Mutating an antibody Fv against a PucR family regulator

The target, a PucR family transcriptional regulator from Antrihabitans stalactiti: MASADDEGMRALVARELAGIDGLDANSQRLRETLHAYIRNLNSPDAAARSLGVHKNTVRYRIQRIEELLGHDIASRRVQLEVALECVAVYGPAVL

The starting antibody Fv: VH: EVKLEESGGGLVQPGGSMKLSCAASGFTSSIFIANWVRQSPEKGLEWVAEIDTLKKDYAIYYAESVKERFTILRDDSKSSVYLQMNSLRAEDTGIYYCSRDVIYRTPDTERHKIVWGAGTTVTVSS VL: DIQMTQSPTSLSASVGETVTITCRTSENADDDITWYQQKQGKSPQVLVYNANNLEDGVPSRFSGSGSGTQYSLKINSLQPEDFGTYYCQHDSDDSKTFGGGTKLEIK

In silico complex, binder last:
Amino acid sequence: MASADDEGMRALVARELAGIDGLDANSQRLRETLHAYIRNLNSPDAAARSLGVHKNTVRYRIQRIEELLGHDIASRRVQLEVALECVAVYGPAVL
Amino acid sequence: EVKLEESGGGLVQPGGSMKLSCAASGFTSSIFIANWVRQSPEKGLEWVAEIDTLKKDYAIYYAESVKERFTILRDDSKSSVYLQMNSLRAEDTGIYYCSRDVIYRTPDTERHKIVWGAGTTVTVSS
Amino acid sequence: DIQMTQSPTSLSASVGETVTITCRTSENADDDITWYQQKQGKSPQVLVYNANNLEDGVPSRFSGSGSGTQYSLKINSLQPEDFGTYYCQHDSDDSKTFGGGTKLEIK
């Protein structure tokens, strides 16, 4: 039988990552950037060091992510973080 | 490819004014970060000012040594950034470079490219 | 307020040698260090950002390292085109201070 956690997890991932949930390389790169950004306390500089890219690339990607999500990252940071951790643990199949 | 050309340097007396231009050619975008950096034998490289268009309604920052005397301006229709310099002092003498970090999107990814101009010389002397 | 001390001030080396240039900061720079090369009569060009990330198009014989208050640029197997002046910079939201430079001359 499916656990209640599986249904809840998939609903959260679908809700929170709508707009950046594609399986293409660009969507994956945006999710990886967002995850590094959140893990680094919404610091573009720290996320850039973690990702091995320039800080202005991170800043541009974050602006694009907020356009695609339709809201500021800060307003839903906890929910976004949980969704991104689910993708990291269970892989792209949860998308 | 983006290329930058500074112009407007020359000789000016202390207390005078001068306007530097940094014109971009090639791929141009309204999304960029531009900086003015100057160089002198006494101080080496010194950051002067930045315009950052990734901020909402863009942001401009100045080094403390030039604050309230220098003004950075933009004209996207000419793909240009300017540095208006007022109340010039001998210590403002140097080679002034502009640089841009141009942010653009390819089919595969988002990229940046940092481009520098060749510099324009400003001499503040009696 | 961060102070940047580069050493050596000048360096003479032969083609094929490996050299290291050091940048010390007065407080923790959090790896927000950019290295530049400036050839005679030209503008500076970025070599390394984030202390250890190589800029696109820069030869792999260049590498950056360090953390905290001490950072280094290493140039393996020097080539004739590598002579010039090298600068470190603390490039953060709070500071854009340059080091004093290191002049690299080919022996």
């Amino acid at each position: 039988m499916a656990s209640a956690d599986d249904e809840g997890m998939r609903a959260l991932v679908a809700r929170e990552l709508a707009g950046i949930d594609g399986l293409d390389a660009n969507s994956q790169r945006l999710r990886e950037t967002l995850h590094a950004y959140i893990r680094n306390l919404n610091s573009p500089d720290a996320a850039a060091r973690s990702l091995g890219v320039h800080k202005n690339t991170v800043r541009y990607r974050i602006q694009r992510i907020e356009e695609l999500l339709g809201h500021d990252i800060a307003s839903r940071r906890v929910q976004l973080e949980v969704a991104l951790e689910c993708v990291a643990v269970y892989g792209p199949a949860v998308l | 490819e983006v290329k930058l050309e500074e112009s407007g340097g020359g000789l000016v007396q202390p207390g005078g004014s001068m306007k530097l231009s940094c014109a971009a050619s090639g791929f141009t975008s309204s999304i960029f970060i531009a900086n003015w950096v100057r160089q002198s034998p006494e101080k080496g490289l010194e950051w002067v000012a930045e315009i950052d268009t990734l901020k909402k309604d863009y942001a401009i920052y100045y080094a403390e040594s030039v604050k309230e005397r220098f003004t950075i301006l933009r004209d996207d229709s000419k793909s240009s950034v300017y540095l208006q310099m007022n109340s010039l002092r001998a210590e403002d003498t140097g080679i002034y470079y502009c640089s841009r970090d141009v942010i653009y999107r390819t089919p595969d990814t988002e990229r940046h490219k940092i481009v520098w101009g060749a510099g324009t010389t400003v001499t503040v002397s009696s | 307020d961060i102070q940047m001390t580069q050493s050596p001030t000048s360096l003479s080396a032969s083609v094929g040698e490996t050299v290291t240039i050091t940048c010390r900061t007065s407080e923790n720079a959090d790896d927000d260090i950019t290295w530049y090369q400036q050839k005679q009569g030209k503008s500076p060009q970025v070599l390394v950002y984030n202390a250890n990330n190589l800029e696109d198009g820069v030869p792999s014989r260049f590498s950056g390292s360090g953390s905290g208050t001490q950072y280094s640029l290493k140039i393996n197997s020097l080539q004739p085109e590598d002579f010039g002046t090298y600068y470190c910079q603390h490039d953060s939201d709070d500071s854009k201070t340059f080091g004093g430079g290191t002049k690299l001359e080919i022996k």

The target site is mostly helical. It includes basic Arg29, Arg49, Lys55, Arg59 and Arg61, acidic Asp45, polar Asn26, Asn56, Thr57 and Gln63, aromatic Tyr60, and a loop from Gly52 to His54. Numbering is sequential along each chain. Binder residues are marked heavy or light, and unmarked residues are the target's. All structures and effects on binding here come from computation, not experiment.

1. Problem: Does heavy p.Asp101Glu/p.Arg105Phe weaken the interaction with the target? Solution: No, the predicted interaction is essentially unaffected. Heavy Glu101 keeps the hydrogen bond to Asn56 but no longer packs against it. Heavy Phe105 removes a positive charge near Arg64 and rests on Tyr60. Gain and loss may cancel, and the starting design remains the running best.

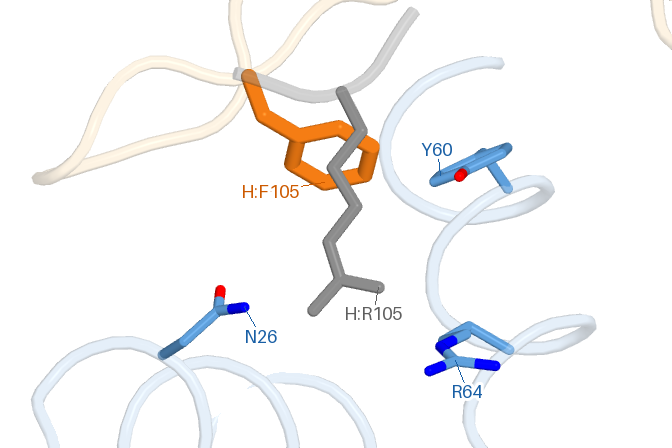
Heavy p.Arg105Phe with Asn26, Tyr60 and Arg64; close-ups show the old side chain gray, the new orange and target residues blue. The close-ups each come from a single predicted structure, whose polar contacts are dashed; the text follows the consensus of the predictions, so the two can differ.

2. Problem: Does heavy p.Lys55Ile/p.Ile103Thr reduce affinity? Solution: No, predicted affinity seems steady. Heavy Lys55 only grazes Arg59, whereas isoleucine packs against Pro44, Arg59, Ile62 and Gln63. Heavy Thr103 stays on Tyr60 and adds hydrogen bonds to Asn56 and the Thr57 backbone. Perhaps offsetting this, heavy Leu54 leaves Arg59 and Tyr60, and heavy Asp101 loses its bond to Asn56. Neither mutation is kept.

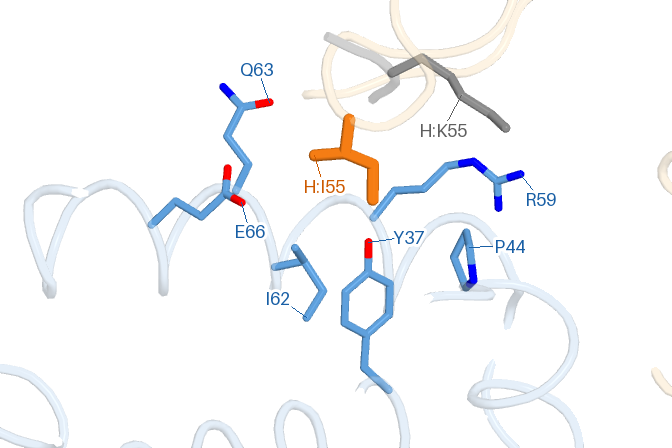
Heavy p.Lys55Ile with Pro44, Arg59, Ile62 and Gln63, the old binder laid onto the new pose.

3. Problem: How does heavy p.Ala34Thr with light p.Asp31Gly change affinity? Solution: It probably raises predicted affinity, and both mutations enter the running best. Heavy 34 has no stable target contact and light 31 only brushes Arg49, before and after. Elsewhere, heavy His112 gains a hydrogen bond to His54 and heavy Ile103 leaves Asn56. The mutated residues' own contacts do not explain the gain.

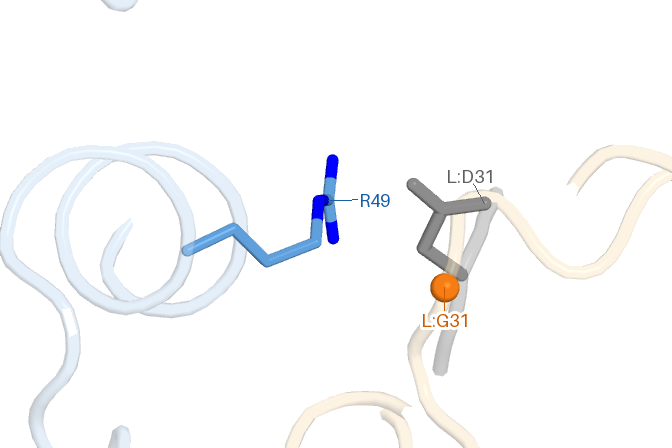
Light p.Asp31Gly with Arg49.

4. Problem: Would you expect heavy p.Ile103Met with light p.Asp93Ser to destabilise the complex? Solution: No, the modelled complex is likely stabilised, and both mutations carry forward. Light Asp93 holds a negative charge near Asp45; serine removes it, keeps the backbone hydrogen bond and adds another through its hydroxyl. Heavy Met103 reaches Thr57 as well as Tyr60, while heavy Leu54 gains Gln63 and heavy Ile114 gains His54. Relieved repulsion is a plausible cause, though this round isolates neither mutation.

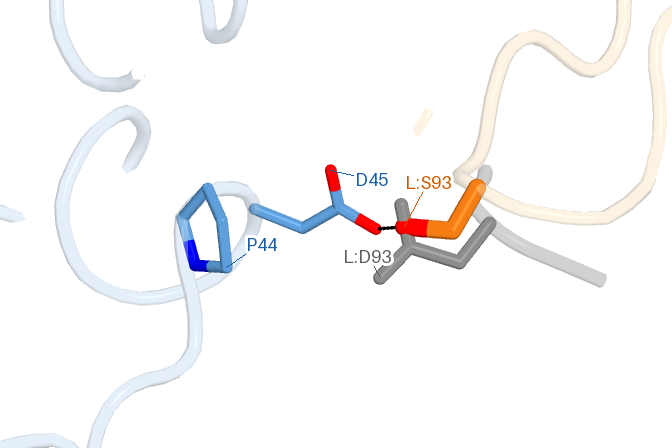
Light p.Asp93Ser with Pro44 and Asp45.

5. Problem: Does heavy p.Met103Ile/p.Arg105Phe weaken the interaction? Solution: No, the computed interaction is essentially unaffected, and the running best stands. Heavy Ile103 gives up Thr57 but keeps Tyr60. Heavy Phe105 lies against Tyr60 as the arginine does, without the charge near Arg64. Tyr60 seems to accept various packing partners.

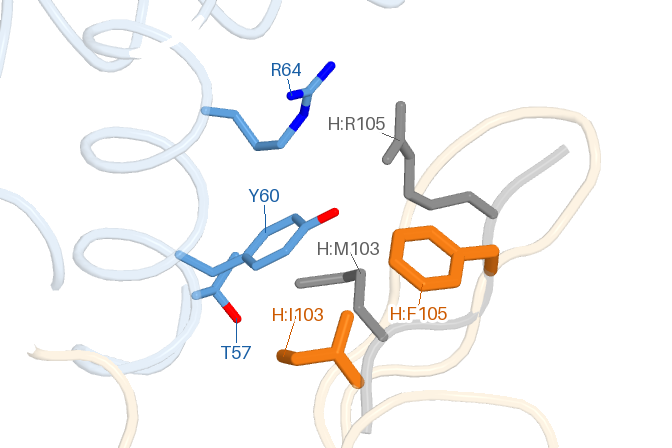
Heavy p.Met103Ile/p.Arg105Phe with Thr57, Tyr60 and Arg64.

6. Problem: Does heavy p.Asp101Glu with light p.Ser93Asp reduce affinity? Solution: Yes, predicted affinity seems to decrease, so both are dropped. Light Asp93 loses the serine's hydrogen bonds to Asp45, and heavy Glu101 again bonds to Asn56 without packing against it. Alongside rounds 1 and 4, this suggests, without proving, that an acid facing Asp45 is costly.

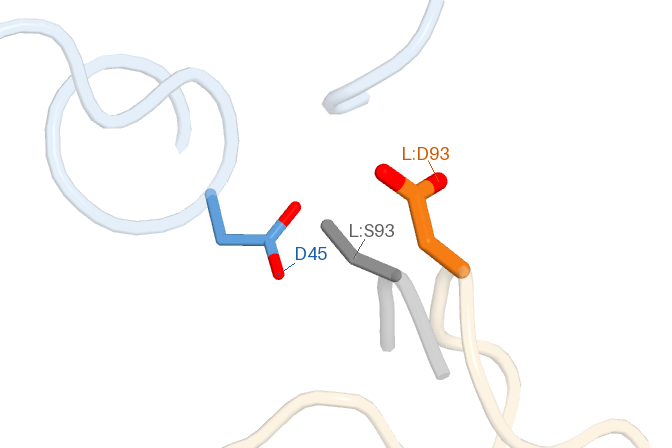
Light p.Ser93Asp with Asp45.

7. Problem: How does heavy p.Asp101Gln with light p.Asp32Glu change affinity? Solution: It probably lowers predicted affinity sharply, and neither is kept. In the running best, heavy Asp101 hydrogen-bonds to Asn56 and light Asp32 forms a salt bridge with Arg49. Longer side chains may fit poorly, but the variant cannot be placed reliably, so its contacts are unknown.

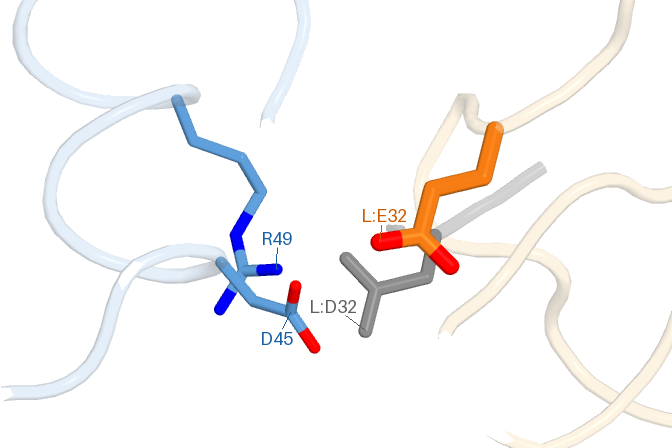
Light p.Asp32Glu with Asp45 and Arg49.

8. Problem: Would you expect heavy p.Phe32Asn/p.Thr106Pro with light p.Asp30Asn/p.Ser92His to destabilise the complex? Solution: Yes, the modelled complex is likely destabilised, and the set is discarded. Heavy Asn32 loses the phenylalanine's packing against Asn56 and Tyr60, and heavy Pro106 loses a backbone hydrogen bond to Asn26. Light Asn30 retains its backbone bond to Arg49. Light His92 packs and hydrogen-bonds with Asp45, which serine only skims, but this apparently cannot repay the losses.

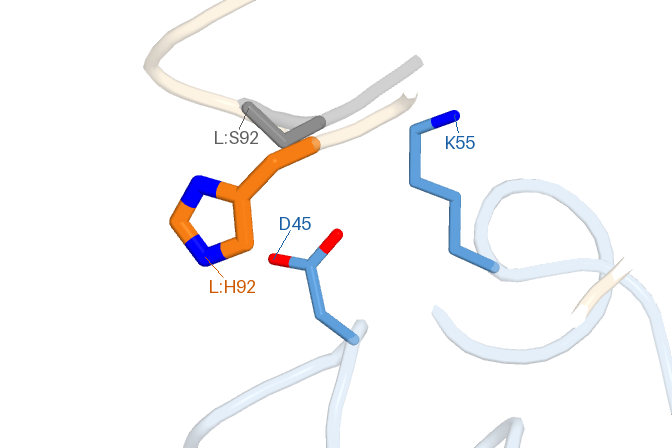
Light p.Ser92His with Asp45 and Lys55.

9. Problem: Does heavy p.Thr53Asn with light p.Asp91Ser weaken the interaction? Solution: Yes, it weakens the predicted interaction, so the running best stays. Light Ser91 offers Lys55 a backbone hydrogen bond in place of a salt bridge. Heavy Asn53 loses a faint contact with Gln63, and heavy Phe32 comes off Asn56 and Tyr60. The missing charge pair probably contributes.

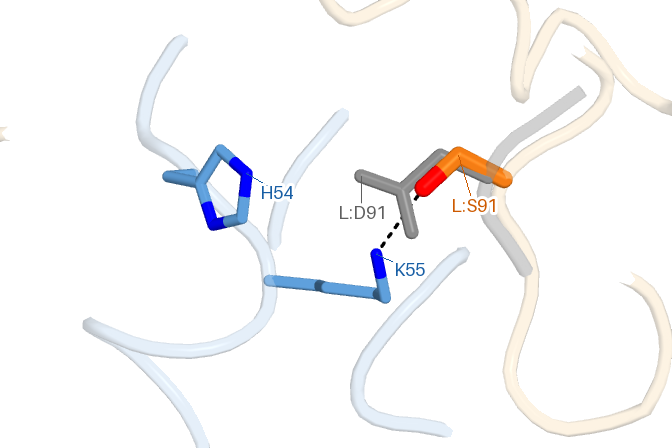
Light p.Asp91Ser with His54 and Lys55.

10. Problem: Does light p.Asp30Tyr/p.Asp32Lys reduce affinity? Solution: Yes, predicted affinity seems to fall steeply, and both are dropped. The original aspartates hold Arg49, light Asp30 by a backbone hydrogen bond and light Asp32 by a salt bridge. Lysine could repel that arginine, although there is no trustworthy pose to confirm it.

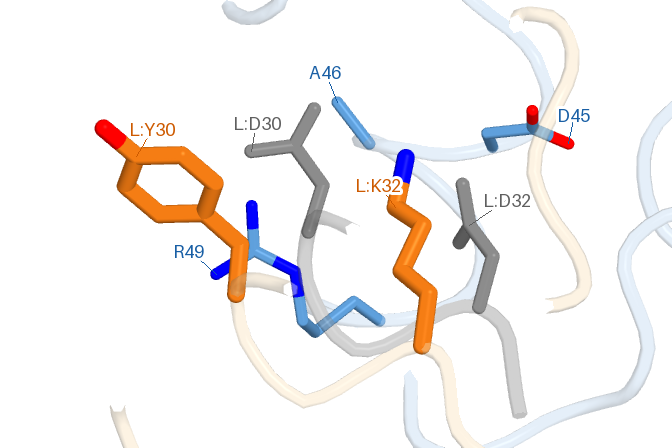
Light p.Asp30Tyr/p.Asp32Lys with Asp45, Ala46 and Arg49.

11. Problem: How does heavy p.Ser30Asp/p.Phe32Tyr/p.Ile33Leu/p.Asp52Ser change affinity? Solution: It probably lowers predicted affinity greatly, and none is kept. Beforehand, heavy Ser30, Phe32 and Ile33 together cover Asn56 and Tyr60, while heavy Asp52 pairs with Arg59. Reshaping that patch while removing the acid may be too disruptive, but the variant's placement is uncertain and no single mutation can be blamed.

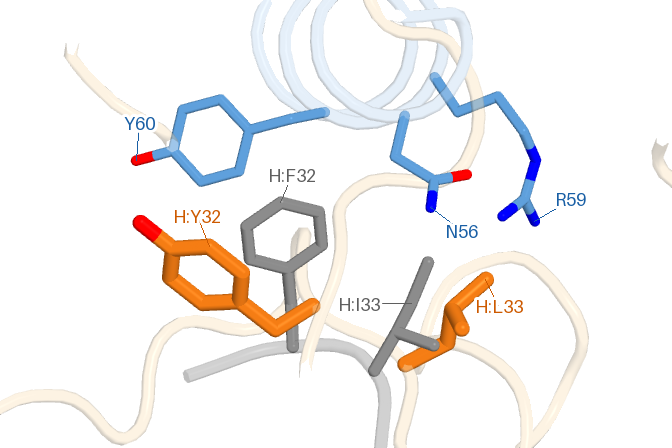
Heavy p.Phe32Tyr/p.Ile33Leu with Asn56, Arg59 and Tyr60, the variant laid onto the earlier design's pose.

12. Problem: Would you expect heavy p.Ile114Val with light p.Asn53Gly to destabilise the complex? Solution: Yes, the modelled complex is likely destabilised, leaving the running best unchanged. Heavy Ile114 rests against His54 and light Asn53 against Gly52, and both contacts vanish. The smaller replacements seem too short to reach this target loop.

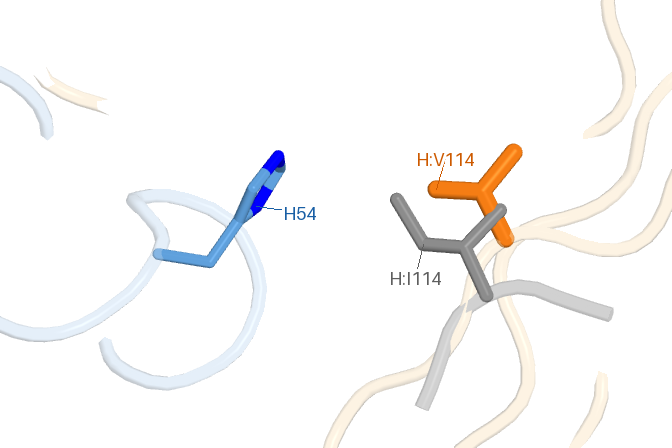
Heavy p.Ile114Val with His54.

13. Problem: Does heavy p.Ser30Lys/p.Met103Ile/p.Arg105Leu/p.Thr109Ser weaken the interaction? Solution: No, the predicted interaction tightens, and all four join the running best. Heavy Lys30 loses the serine's contact with Tyr60, heavy Ile103 keeps Tyr60 but not Thr57, and heavy 109 remains peripheral. Heavy Leu105 gives up most packing against Tyr60 but removes the charge near Arg64. Elsewhere, heavy Glu50 gains a salt bridge with Arg59 and heavy Glu110 packs against Arg29. Since the mutated positions lose packing, the benefit may be electrostatic or indirect.

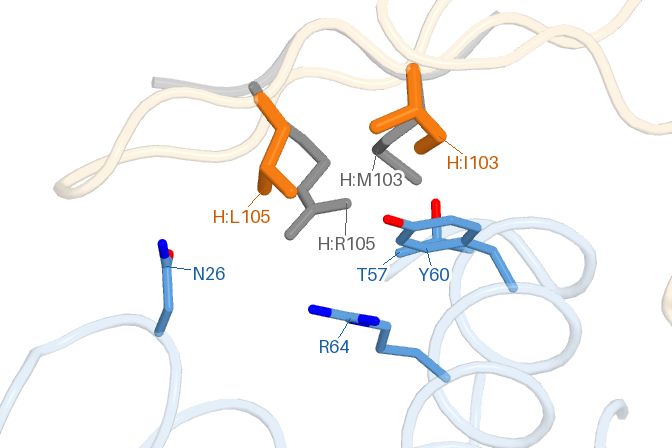
Heavy p.Met103Ile/p.Arg105Leu with Asn26, Thr57, Tyr60 and Arg64.

14. Problem: Does heavy p.Asp101His/p.Ile103Met reduce affinity? Solution: Yes, predicted affinity seems to decrease, and neither is kept. Heavy His101 preserves the hydrogen bond and packing with Asn56, and heavy Met103 adds Thr57, so the contacts do not explain the decline. Methionine is tolerated in earlier rounds, which casts suspicion on the histidine.

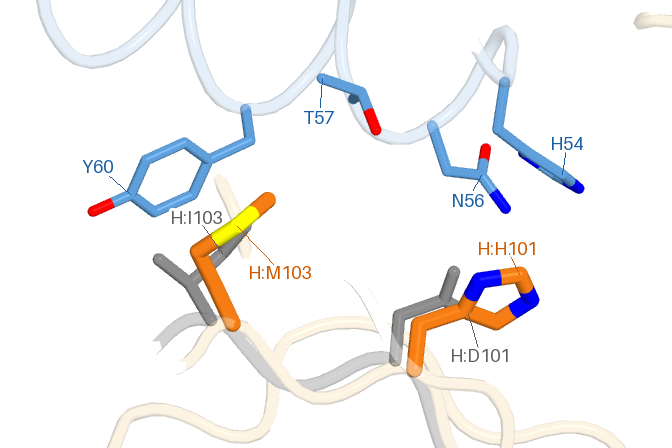
Heavy p.Asp101His/p.Ile103Met with His54, Asn56, Thr57 and Tyr60.

15. Problem: How does heavy p.Thr53Leu/p.Glu110Asp change affinity? Solution: It probably lowers predicted affinity, so both are dropped. Heavy Leu53 just reaches Gln63. Heavy Asp110 keeps the salt bridge with Arg61 and trades packing against Arg29 for another bridge. However, heavy Glu50 loses its bridge to Arg59, heavy Leu54 its packing against Gln63, and heavy Pro107 its backbone bond to Asn26. These losses may outweigh the new charge pair.

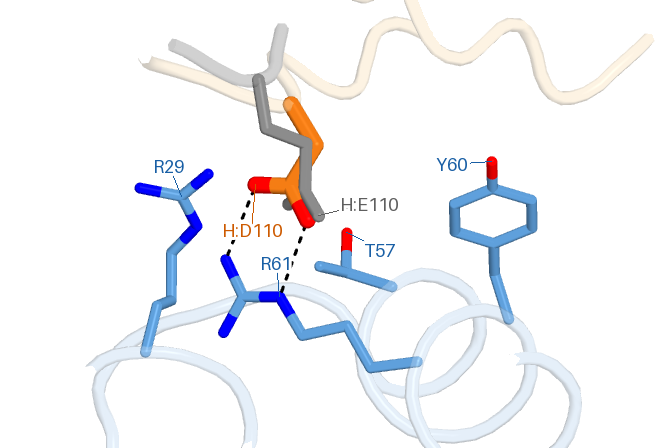
Heavy p.Glu110Asp with Arg29, Thr57, Tyr60 and Arg61.

16. Problem: Would you expect light p.Gly31Tyr/p.Ser93Tyr to destabilise the complex? Solution: Yes, the modelled complex is likely destabilised severely, and neither is kept. Light Tyr31 gains packing against Arg49, but light Tyr93 loses the serine's hydrogen bonds to Asp45. Salt bridges also shift: light Asp32 replaces light Asp91 at Lys55, and light Asp30 pairs with Arg49. The bulky rings may distort this polar network.

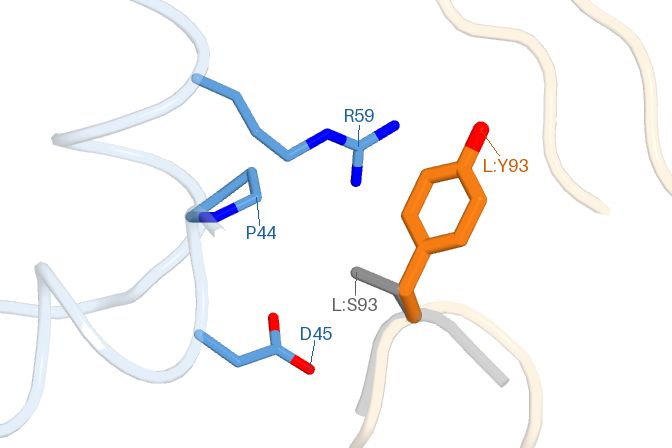
Light p.Ser93Tyr with Pro44, Asp45 and Arg59.

The overall best design comes from round 13 and is predicted to bind far better than the start, with a confidently modelled interface. It carries heavy p.Ser30Lys/p.Ala34Thr/p.Arg105Leu/p.Thr109Ser and light p.Asp31Gly/p.Asp93Ser.

Its sequence: VH: EVKLEESGGGLVQPGGSMKLSCAASGFTSKIFITNWVRQSPEKGLEWVAEIDTLKKDYAIYYAESVKERFTILRDDSKSSVYLQMNSLRAEDTGIYYCSRDVIYLTPDSERHKIVWGAGTTVTVSS VL: DIQMTQSPTSLSASVGETVTITCRTSENADGDITWYQQKQGKSPQVLVYNANNLEDGVPSRFSGSGSGTQYSLKINSLQPEDFGTYYCQHDSSDSKTFGGGTKLEIK

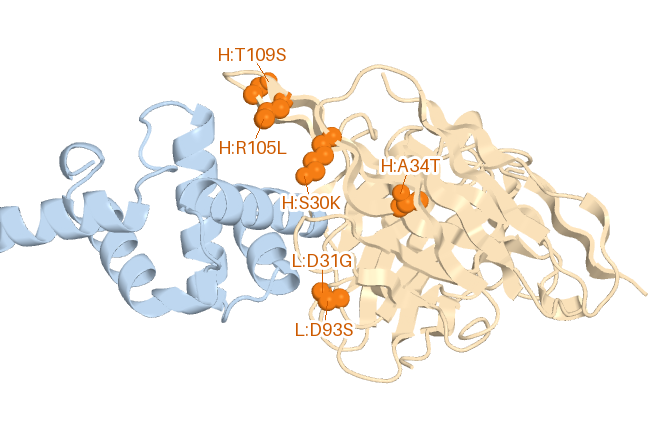
The final complex, target pale blue and binder pale orange, with side chains that differ from the start as orange spheres.

For this target, the predictions favour acids facing the basic residues: light Asp32 at Arg49, light Asp91 at Lys55, heavy Glu50 at Arg59 and heavy Glu110 at Arg61. Opposite Asp45, they favour a small, neutral hydrogen-bond donor, light Ser93. At Asn56, no variant replacing heavy Asp101 comes out ahead.

They also favour hydrophobic side chains at heavy 32, 33, 54 and 103 over Asn56, Tyr60 and their neighbours. The loop from Gly52 to His54 is best served by residues long enough to reach it, namely heavy His112 and Ile114 and light Tyr49, Asn50 and Asn53.

Because mutations are always tested in groups, the cautions are inferences. The predictions discourage an acid or a bulky ring at light 93, removing or reversing the charges facing Arg49 and Lys55, and shortening the side chains on the target loop. An added contact alone does not ensure better predicted binding, since others may be lost elsewhere.